Interviewer: The target is uridine kinase from Roseivirga pacifica, with this sequence: MAKLILIGGISRSGKSSLAQYLAQHLPHATHIDQDEFVLPVHQIPKINDRTDWETPESIDWQQLIAKVKESLNNHSYVLLEGIFAFQNEALNDQADLKVMLKLPKEEFLVKRRKEQRWGEEPEWFLEHVWKANLIHCNPHQTTIDLTFNGIQPNEFSKIQDKIELLP
The starting binder is a nanobody, numbered sequentially along its chain: QVQLVESGGGLVQSGDSLRLSCTASGRIPRTTQFGWYRQAPGKRRELVADITYRGSTIYADSVKGRFTISRDNTKDTVYLQMNSLKPEDTAVYYCNAQARFFTTGYWGKGTQVTVSS
Structures and outcomes alike are computed, not measured: every verdict on binding here is a prediction drawn from a score of the modelled interface. What happens with p.Thr31Ile + p.Tyr53Ala + p.Phe101Arg, in the first, second and third binding loops?

Designer: This mutant is predicted to be strongly damaging, so the start remains the current lead. In the start, Thr31 touches the target's Asp35 and Val38, Tyr53 lies on Glu36, and Phe101 packs against Arg112 and Trp118. The mutant's predicted pose is too uncertain to read new contacts from. One plausible factor is that Arg101 would bring positive charge towards the target's Arg112, but the three edits can't be separated.

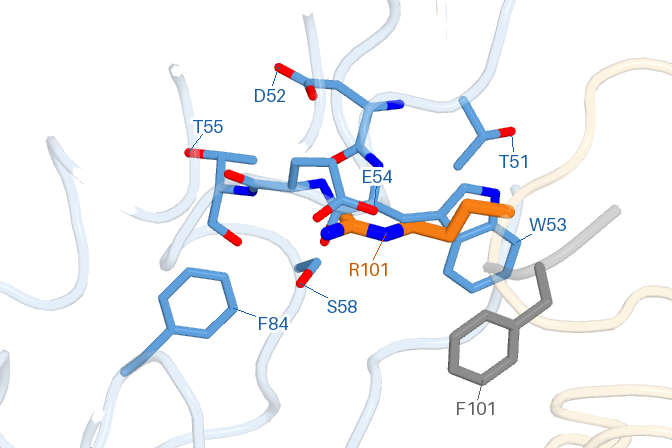
Close-up of p.Phe101Arg near target residues Trp53, Glu54 and Phe84, with the old side chain gray, the new one orange and the target blue. Each close-up shows one of several predicted models, with close polar atoms joined by dashes; the text goes by what most predictions agree on, which may be fewer bonds.

Interviewer: And p.Arg30Lys + p.Asp50Asn + p.Phe101Tyr, again one per loop?

Designer: Predicted binding is stronger, and this mutant becomes the current lead. Lys30 keeps Arg30's salt bridges with the target's Asp33 and Glu36. Asn50 packs on His42, where Asp50 had hydrogen-bonded to it, and Tyr101 still packs on Arg112 and Trp118. The binder's Arg54 loses a hydrogen bond to Gln63. Charge at 30 and an aromatic ring at 101 are both conserved, which probably helps preserve the interface; which edit brings the gain is unclear.

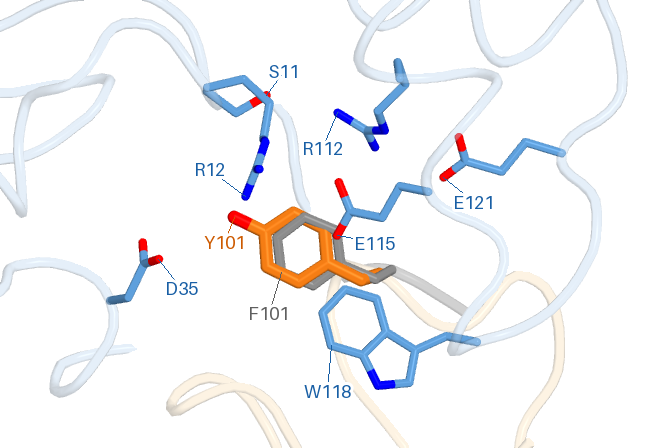
Close-up of p.Phe101Tyr near target residues Asp35, Arg112 and Trp118.

Interviewer: Next comes p.Pro29Arg + p.Thr52Pro + p.Arg100Asn. How does it fare?

Designer: It is expected to reduce affinity severely, and the current lead stays. There, Pro29 packs on the target's Trp118, Thr52 on Pro40, and Arg100 forms salt bridges with Asp35 and Glu54 while lying against Trp53. The new pose is again unreliable. Asn100 has no charge to offer those two acids, a likely contributor, though the other edits may matter as much.

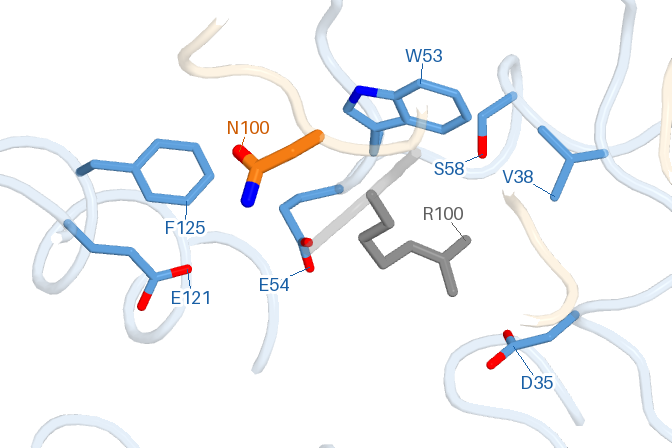
Close-up of p.Arg100Asn near target residues Asp35, Trp53 and Glu54.

Interviewer: What about p.Arg100Pro + p.Tyr101Phe, both in the third loop?

Designer: The pair is predicted to be tolerated, with little change either way, so the current lead is kept. Pro100 gives up the salt bridges with Asp35 and Glu54 but packs on Val38 and Trp53. Phe101 moves off Trp118 and Arg112's side chain to pack on Asp35, Val38, Trp53, Ile83 and Phe84, while its backbone hydrogen-bonds to Arg112. These new nonpolar contacts may offset the lost charge pairing.

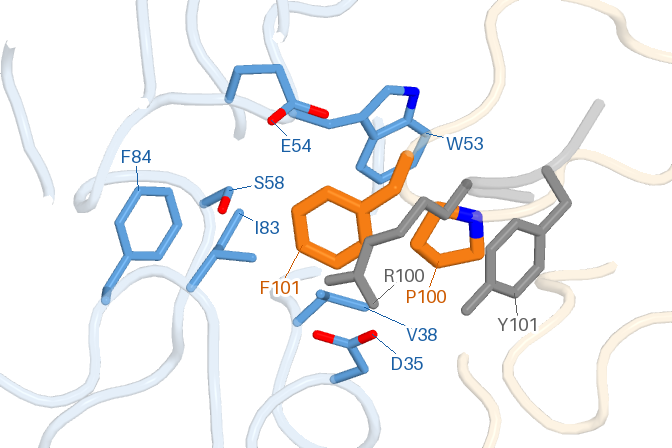
Close-up of p.Arg100Pro + p.Tyr101Phe near target residues Asp35, Val38, Trp53 and Phe84.

Interviewer: Now p.Lys30Arg + p.Thr52Pro + p.Tyr106Arg?

Designer: Predicted binding is weaker, and the current lead stands. Arg30 retains both salt bridges, to Asp33 and Glu36. Pro52 loses Thr52's contact with the target's Pro40. Arg106 still hydrogen-bonds to Trp118's backbone, as Tyr106 does, and also packs on that residue. The lost contact at 52 may contribute, but so may the loss of backbone hydrogen bonds from the binder's Gln1 and Arg27 to Arg117 and Trp118.

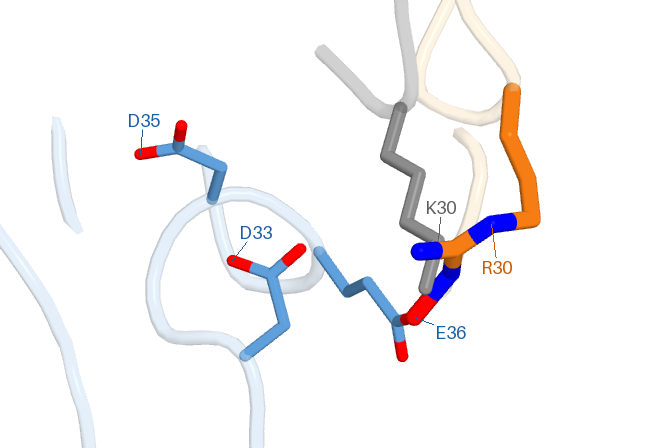
Close-up of p.Lys30Arg near target residues Asp33, Asp35 and Glu36.

Interviewer: And p.Lys30Glu + p.Thr31Ser + p.Tyr53Gln?

Designer: This one is predicted to impair binding, leaving the current lead in place. Glu30 sits close to Asp33 and Glu36, the acids Lys30 had paired with, so attraction gives way to repulsion, the likeliest reason for the decline. Ser31 keeps only a faint contact with Asp35 and Val38, while Gln53 still packs on Glu36.

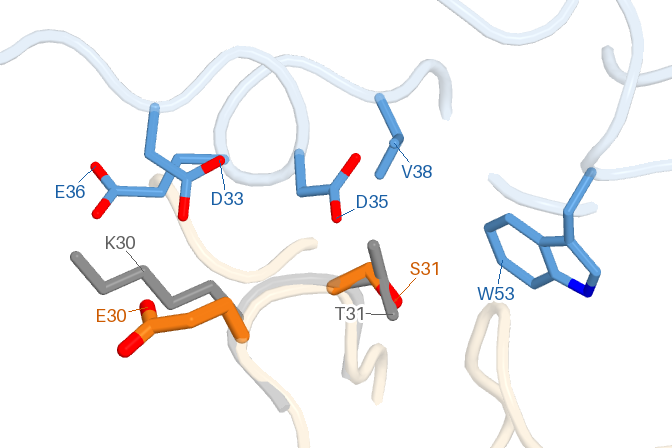
Close-up of p.Lys30Glu + p.Thr31Ser near target residues Asp33, Asp35, Glu36 and Val38.

Interviewer: Three neighbours in the third loop change next: p.Ala99Ile + p.Arg100Phe + p.Tyr101Ala.

Designer: The mutant is predicted to destabilize the complex, and the current lead holds. Ile99 gains packing on the target's Trp118, and Phe100 stays on Trp53 but can't form Arg100's salt bridges. Ala101 still reaches Trp118, though no longer Arg112. Lost charge at 100 and lost aromatic surface at 101 could both contribute.

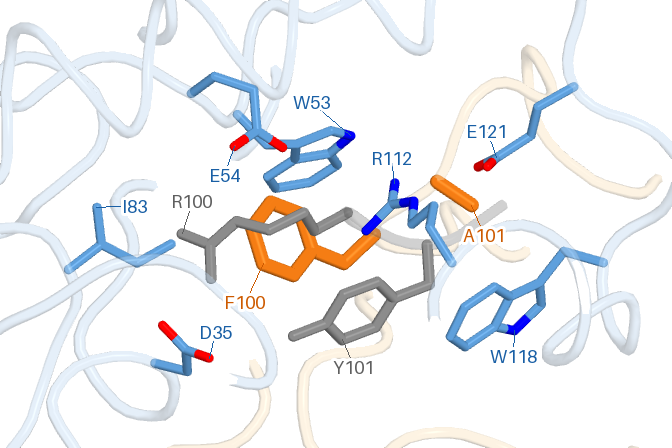
Close-up of p.Arg100Phe + p.Tyr101Ala near target residues Asp35, Trp53, Glu54, Arg112 and Trp118.

Interviewer: How about p.Ile58Val + p.Arg100Leu + p.Tyr101Phe?

Designer: Predicted binding is far weaker, so nothing is carried forward. Val58 keeps the contact with Pro40 and adds one with His42. Leu100 packs on Trp53 without the salt bridges to Asp35 and Glu54. Phe101 touches Glu54 and Arg112 but leaves Trp118. Uncompensated charge loss at 100 is a reasonable suspect, not a proven one.

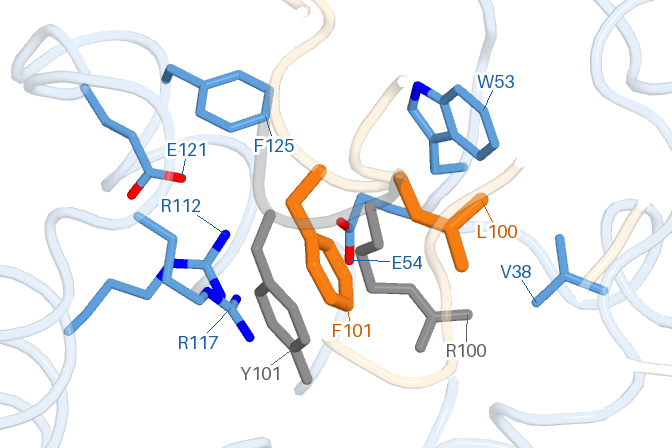
Close-up of p.Arg100Leu + p.Tyr101Phe near target residues Trp53, Glu54 and Arg112.

Interviewer: Then p.Tyr53Ala + p.Ile58Val + p.Tyr106Lys?

Designer: It is expected to reduce affinity, and the current lead remains. Ala53 has no steady contact in place of Tyr53's packing on Glu36. Val58 still packs on Pro40, and Lys106 preserves the hydrogen bond to Trp118's backbone while also packing on that residue. The small Ala53 side chain probably leaves a gap, but the trial doesn't isolate it.

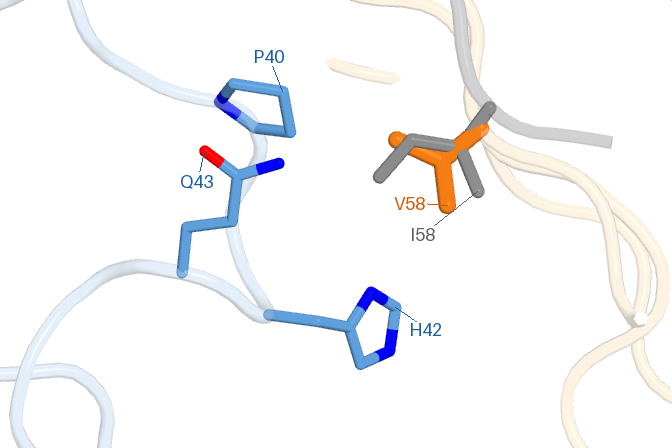
Close-up of p.Ile58Val near target residues Pro40, His42 and Gln43.

Interviewer: What does p.Asn50Gln + p.Arg54Lys do in the second loop?

Designer: Predicted binding drops, so the current lead stays put. Yet Gln50 gains a hydrogen bond to His42, and Lys54 keeps Arg54's salt bridge with Glu36 and its packing on Glu36 and Phe37. The contacts listed don't explain the decline.

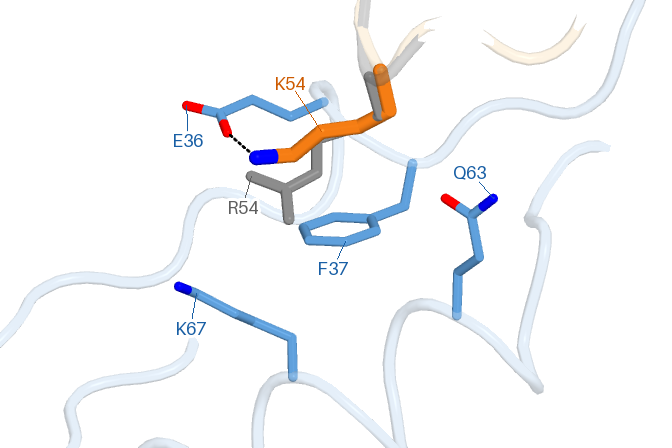
Close-up of p.Arg54Lys near target residues Glu36, Phe37, Gln63 and Lys67.

Interviewer: And p.Thr52Asp + p.Ser56Gly + p.Arg100Gln?

Designer: The combination is predicted to be heavily damaging; the current lead is unchanged. Thr52 had packed on Pro40, Ser56 had brushed Pro40, Asp60 and Gln63, and Arg100 had bridged Asp35 and Glu54. With no dependable pose, the new contacts are unknown. Gln100 is uncharged and can't replace those salt bridges, which may be part of the problem.

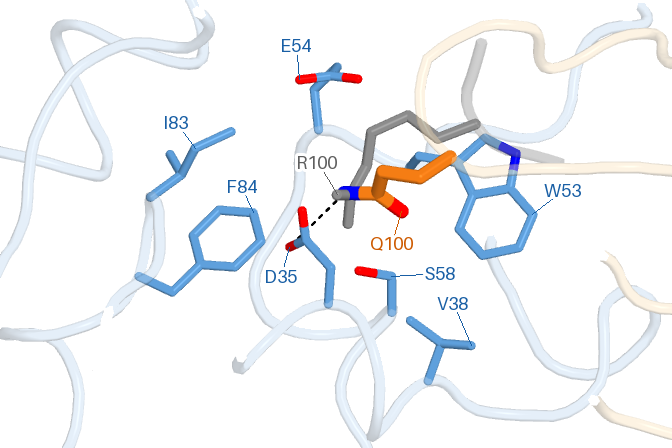
Close-up of p.Arg100Gln near target residues Asp35, Trp53 and Glu54.

Interviewer: Does p.Thr52Leu + p.Thr103His look any different?

Designer: The mutant is predicted to be tolerated, roughly level with the current lead, which is retained. Leu52 packs on Leu39 as well as Pro40. His103 hydrogen-bonds to Arg50 and packs on Arg50, Pro122 and Trp124, but gives up Thr103's hydrogen bond to Glu120's backbone and its contact with Glu121. Gains and losses may roughly cancel.

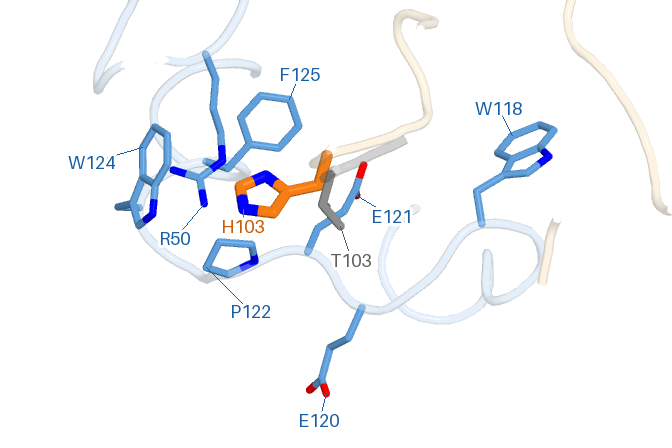
Close-up of p.Thr103His near target residues Arg50, Glu120, Glu121, Pro122 and Trp124.

Interviewer: Next, p.Ile28Leu + p.Arg54Val + p.Ser56Thr?

Designer: This mutant is predicted to improve binding and becomes the current lead. Leu28 loses a faint contact with Trp118. Val54 still packs on Glu36 and Phe37, but gives up the salt bridge with Glu36 and the nearness to Lys67, a like charge. Thr56 packs on Pro40 and hydrogen-bonds to Gln63, where Ser56 made only light contact. Those firmer contacts at 56 may help, though the gain belongs to the set.

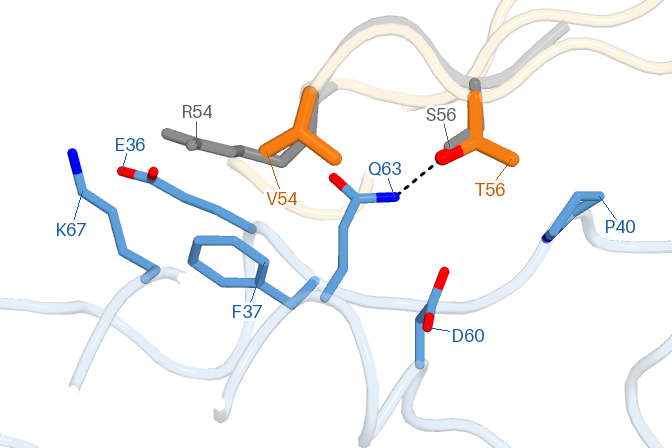
Close-up of p.Arg54Val + p.Ser56Thr near target residues Glu36, Phe37, Pro40, Gln63 and Lys67.

Interviewer: With those edits in place, what follows from p.Pro29Trp + p.Ala99Met + p.Arg100Thr?

Designer: A large loss of predicted affinity, so the current lead is kept. Trp29 still packs on Trp118, and Met99 now does too. Thr100 touches Val38 and Trp53 but lacks Arg100's salt bridges with Asp35 and Glu54. Tyr101 gains a hydrogen bond to Asp35, evidently not enough to compensate. The missing charge at 100 may weigh heavily, but the edits came together.

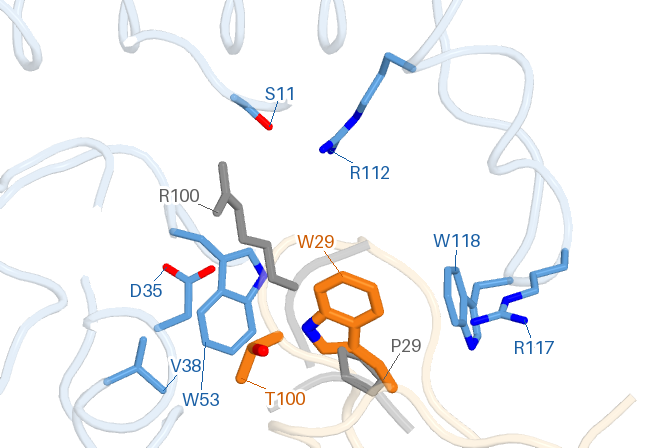
Close-up of p.Pro29Trp + p.Arg100Thr near target residues Asp35, Val38, Trp53 and Trp118.

Interviewer: And p.Gln33Asn + p.Thr104Arg, in the first and third loops?

Designer: The pair is predicted to be advantageous and is carried forward as the current lead. Asn33 reproduces Gln33's contacts: hydrogen bonds to the backbone of Leu39 and Val41, plus packing on Pro40 and Val41. Arg104 makes only a glancing contact with Arg50. Elsewhere, Lys30 regains its salt bridge with Asp33. The direct contacts of the two edits don't clearly account for the improvement.

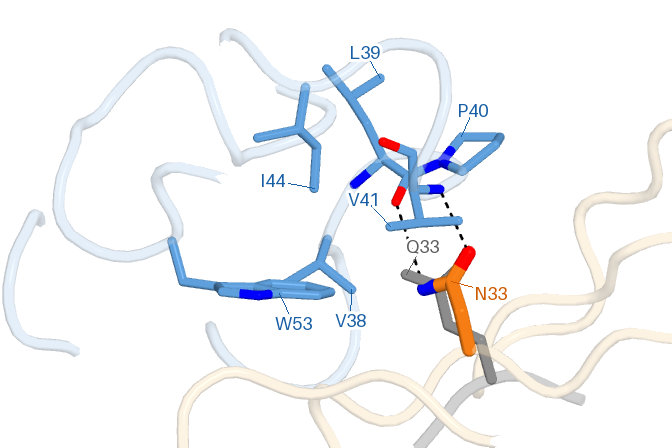
Close-up of p.Gln33Asn near target residues Leu39, Pro40 and Val41.

Interviewer: What about p.Tyr53Val + p.Tyr106Ile?

Designer: It is predicted to destabilize the complex markedly, and the current lead survives. Val53 still packs on Glu36, but Ile106 has no steady contact where Tyr106 had hydrogen-bonded to Trp118's backbone. A nonpolar isoleucine side chain can't make that bond, a likely contributor.

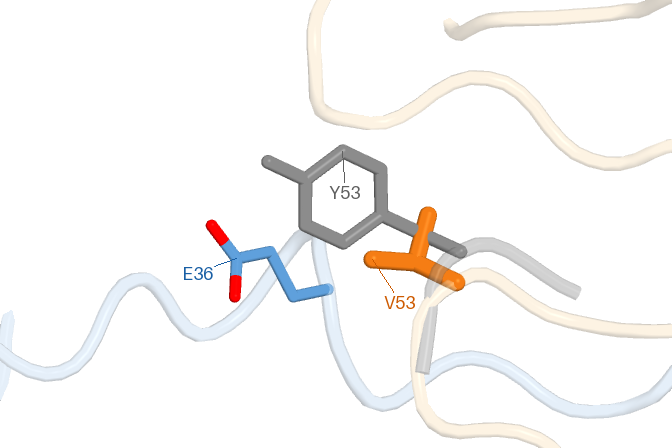
Close-up of p.Tyr53Val near target residue Glu36.

Interviewer: So which design ends up best?

Designer: The one carrying p.Gln33Asn + p.Thr104Arg on top of the two earlier improvements. Its predicted binding is far stronger than the start's, and its modelled interface is confident. Its sequence is: QVQLVESGGGLVQSGDSLRLSCTASGRLPKTTNFGWYRQAPGKRRELVANITYVGTTIYADSVKGRFTISRDNTKDTVYLQMNSLKPEDTAVYYCNAQARYFTRGYWGKGTQVTVSS

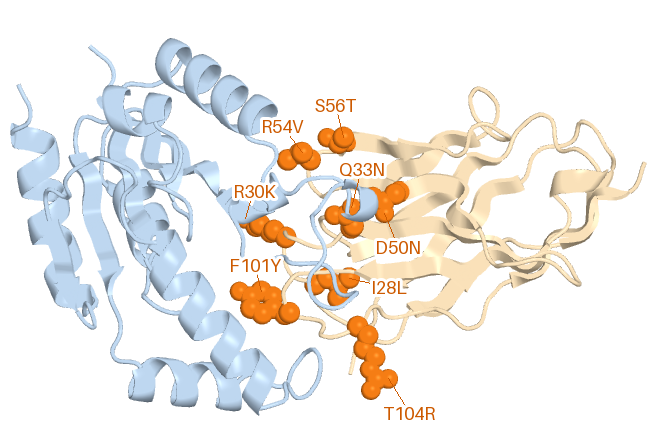
The whole final complex, with the target pale blue, the binder pale orange and the side chains that differ from the start shown as orange spheres.

Interviewer: What does this target want from a binder?

Designer: The predictions favor positive charge at binder position 30, facing the target's Asp33 and Glu36; lysine and arginine both form those salt bridges, while glutamate meets like charge. Arginine at 100 pairs with Asp35 and Glu54. Sets replacing it mostly do worse, although proline alongside Phe101 is tolerated.

At 101, an aromatic side chain suits the surface around Arg112 and Trp118; the sets with arginine or alanine there fare worse. Position 106 favors a side chain that can hydrogen-bond to Trp118's backbone. Tyrosine is the safest choice, since the sets with lysine or arginine keep the bond yet still lose ground.

In the second loop, keep Tyr53 over Glu36, and threonine at 52 against Pro40. Leucine at 52 is tolerated in its pair, whereas sets with proline or aspartate do poorly. Valine at 54 and threonine at 56 belong to an improving set, so a salt bridge from 54 seems dispensable. Asparagine at 33 preserves the polar contacts with Leu39 and Val41. Pro29 is best left against Trp118, as both sets replacing it fall far behind.

Above all, avoid negative charge facing Asp33 and Glu36, and be wary of giving up the charge at 100 or the hydrogen bond at 106. Most edits came in groups, so these are leanings for single positions, not proofs.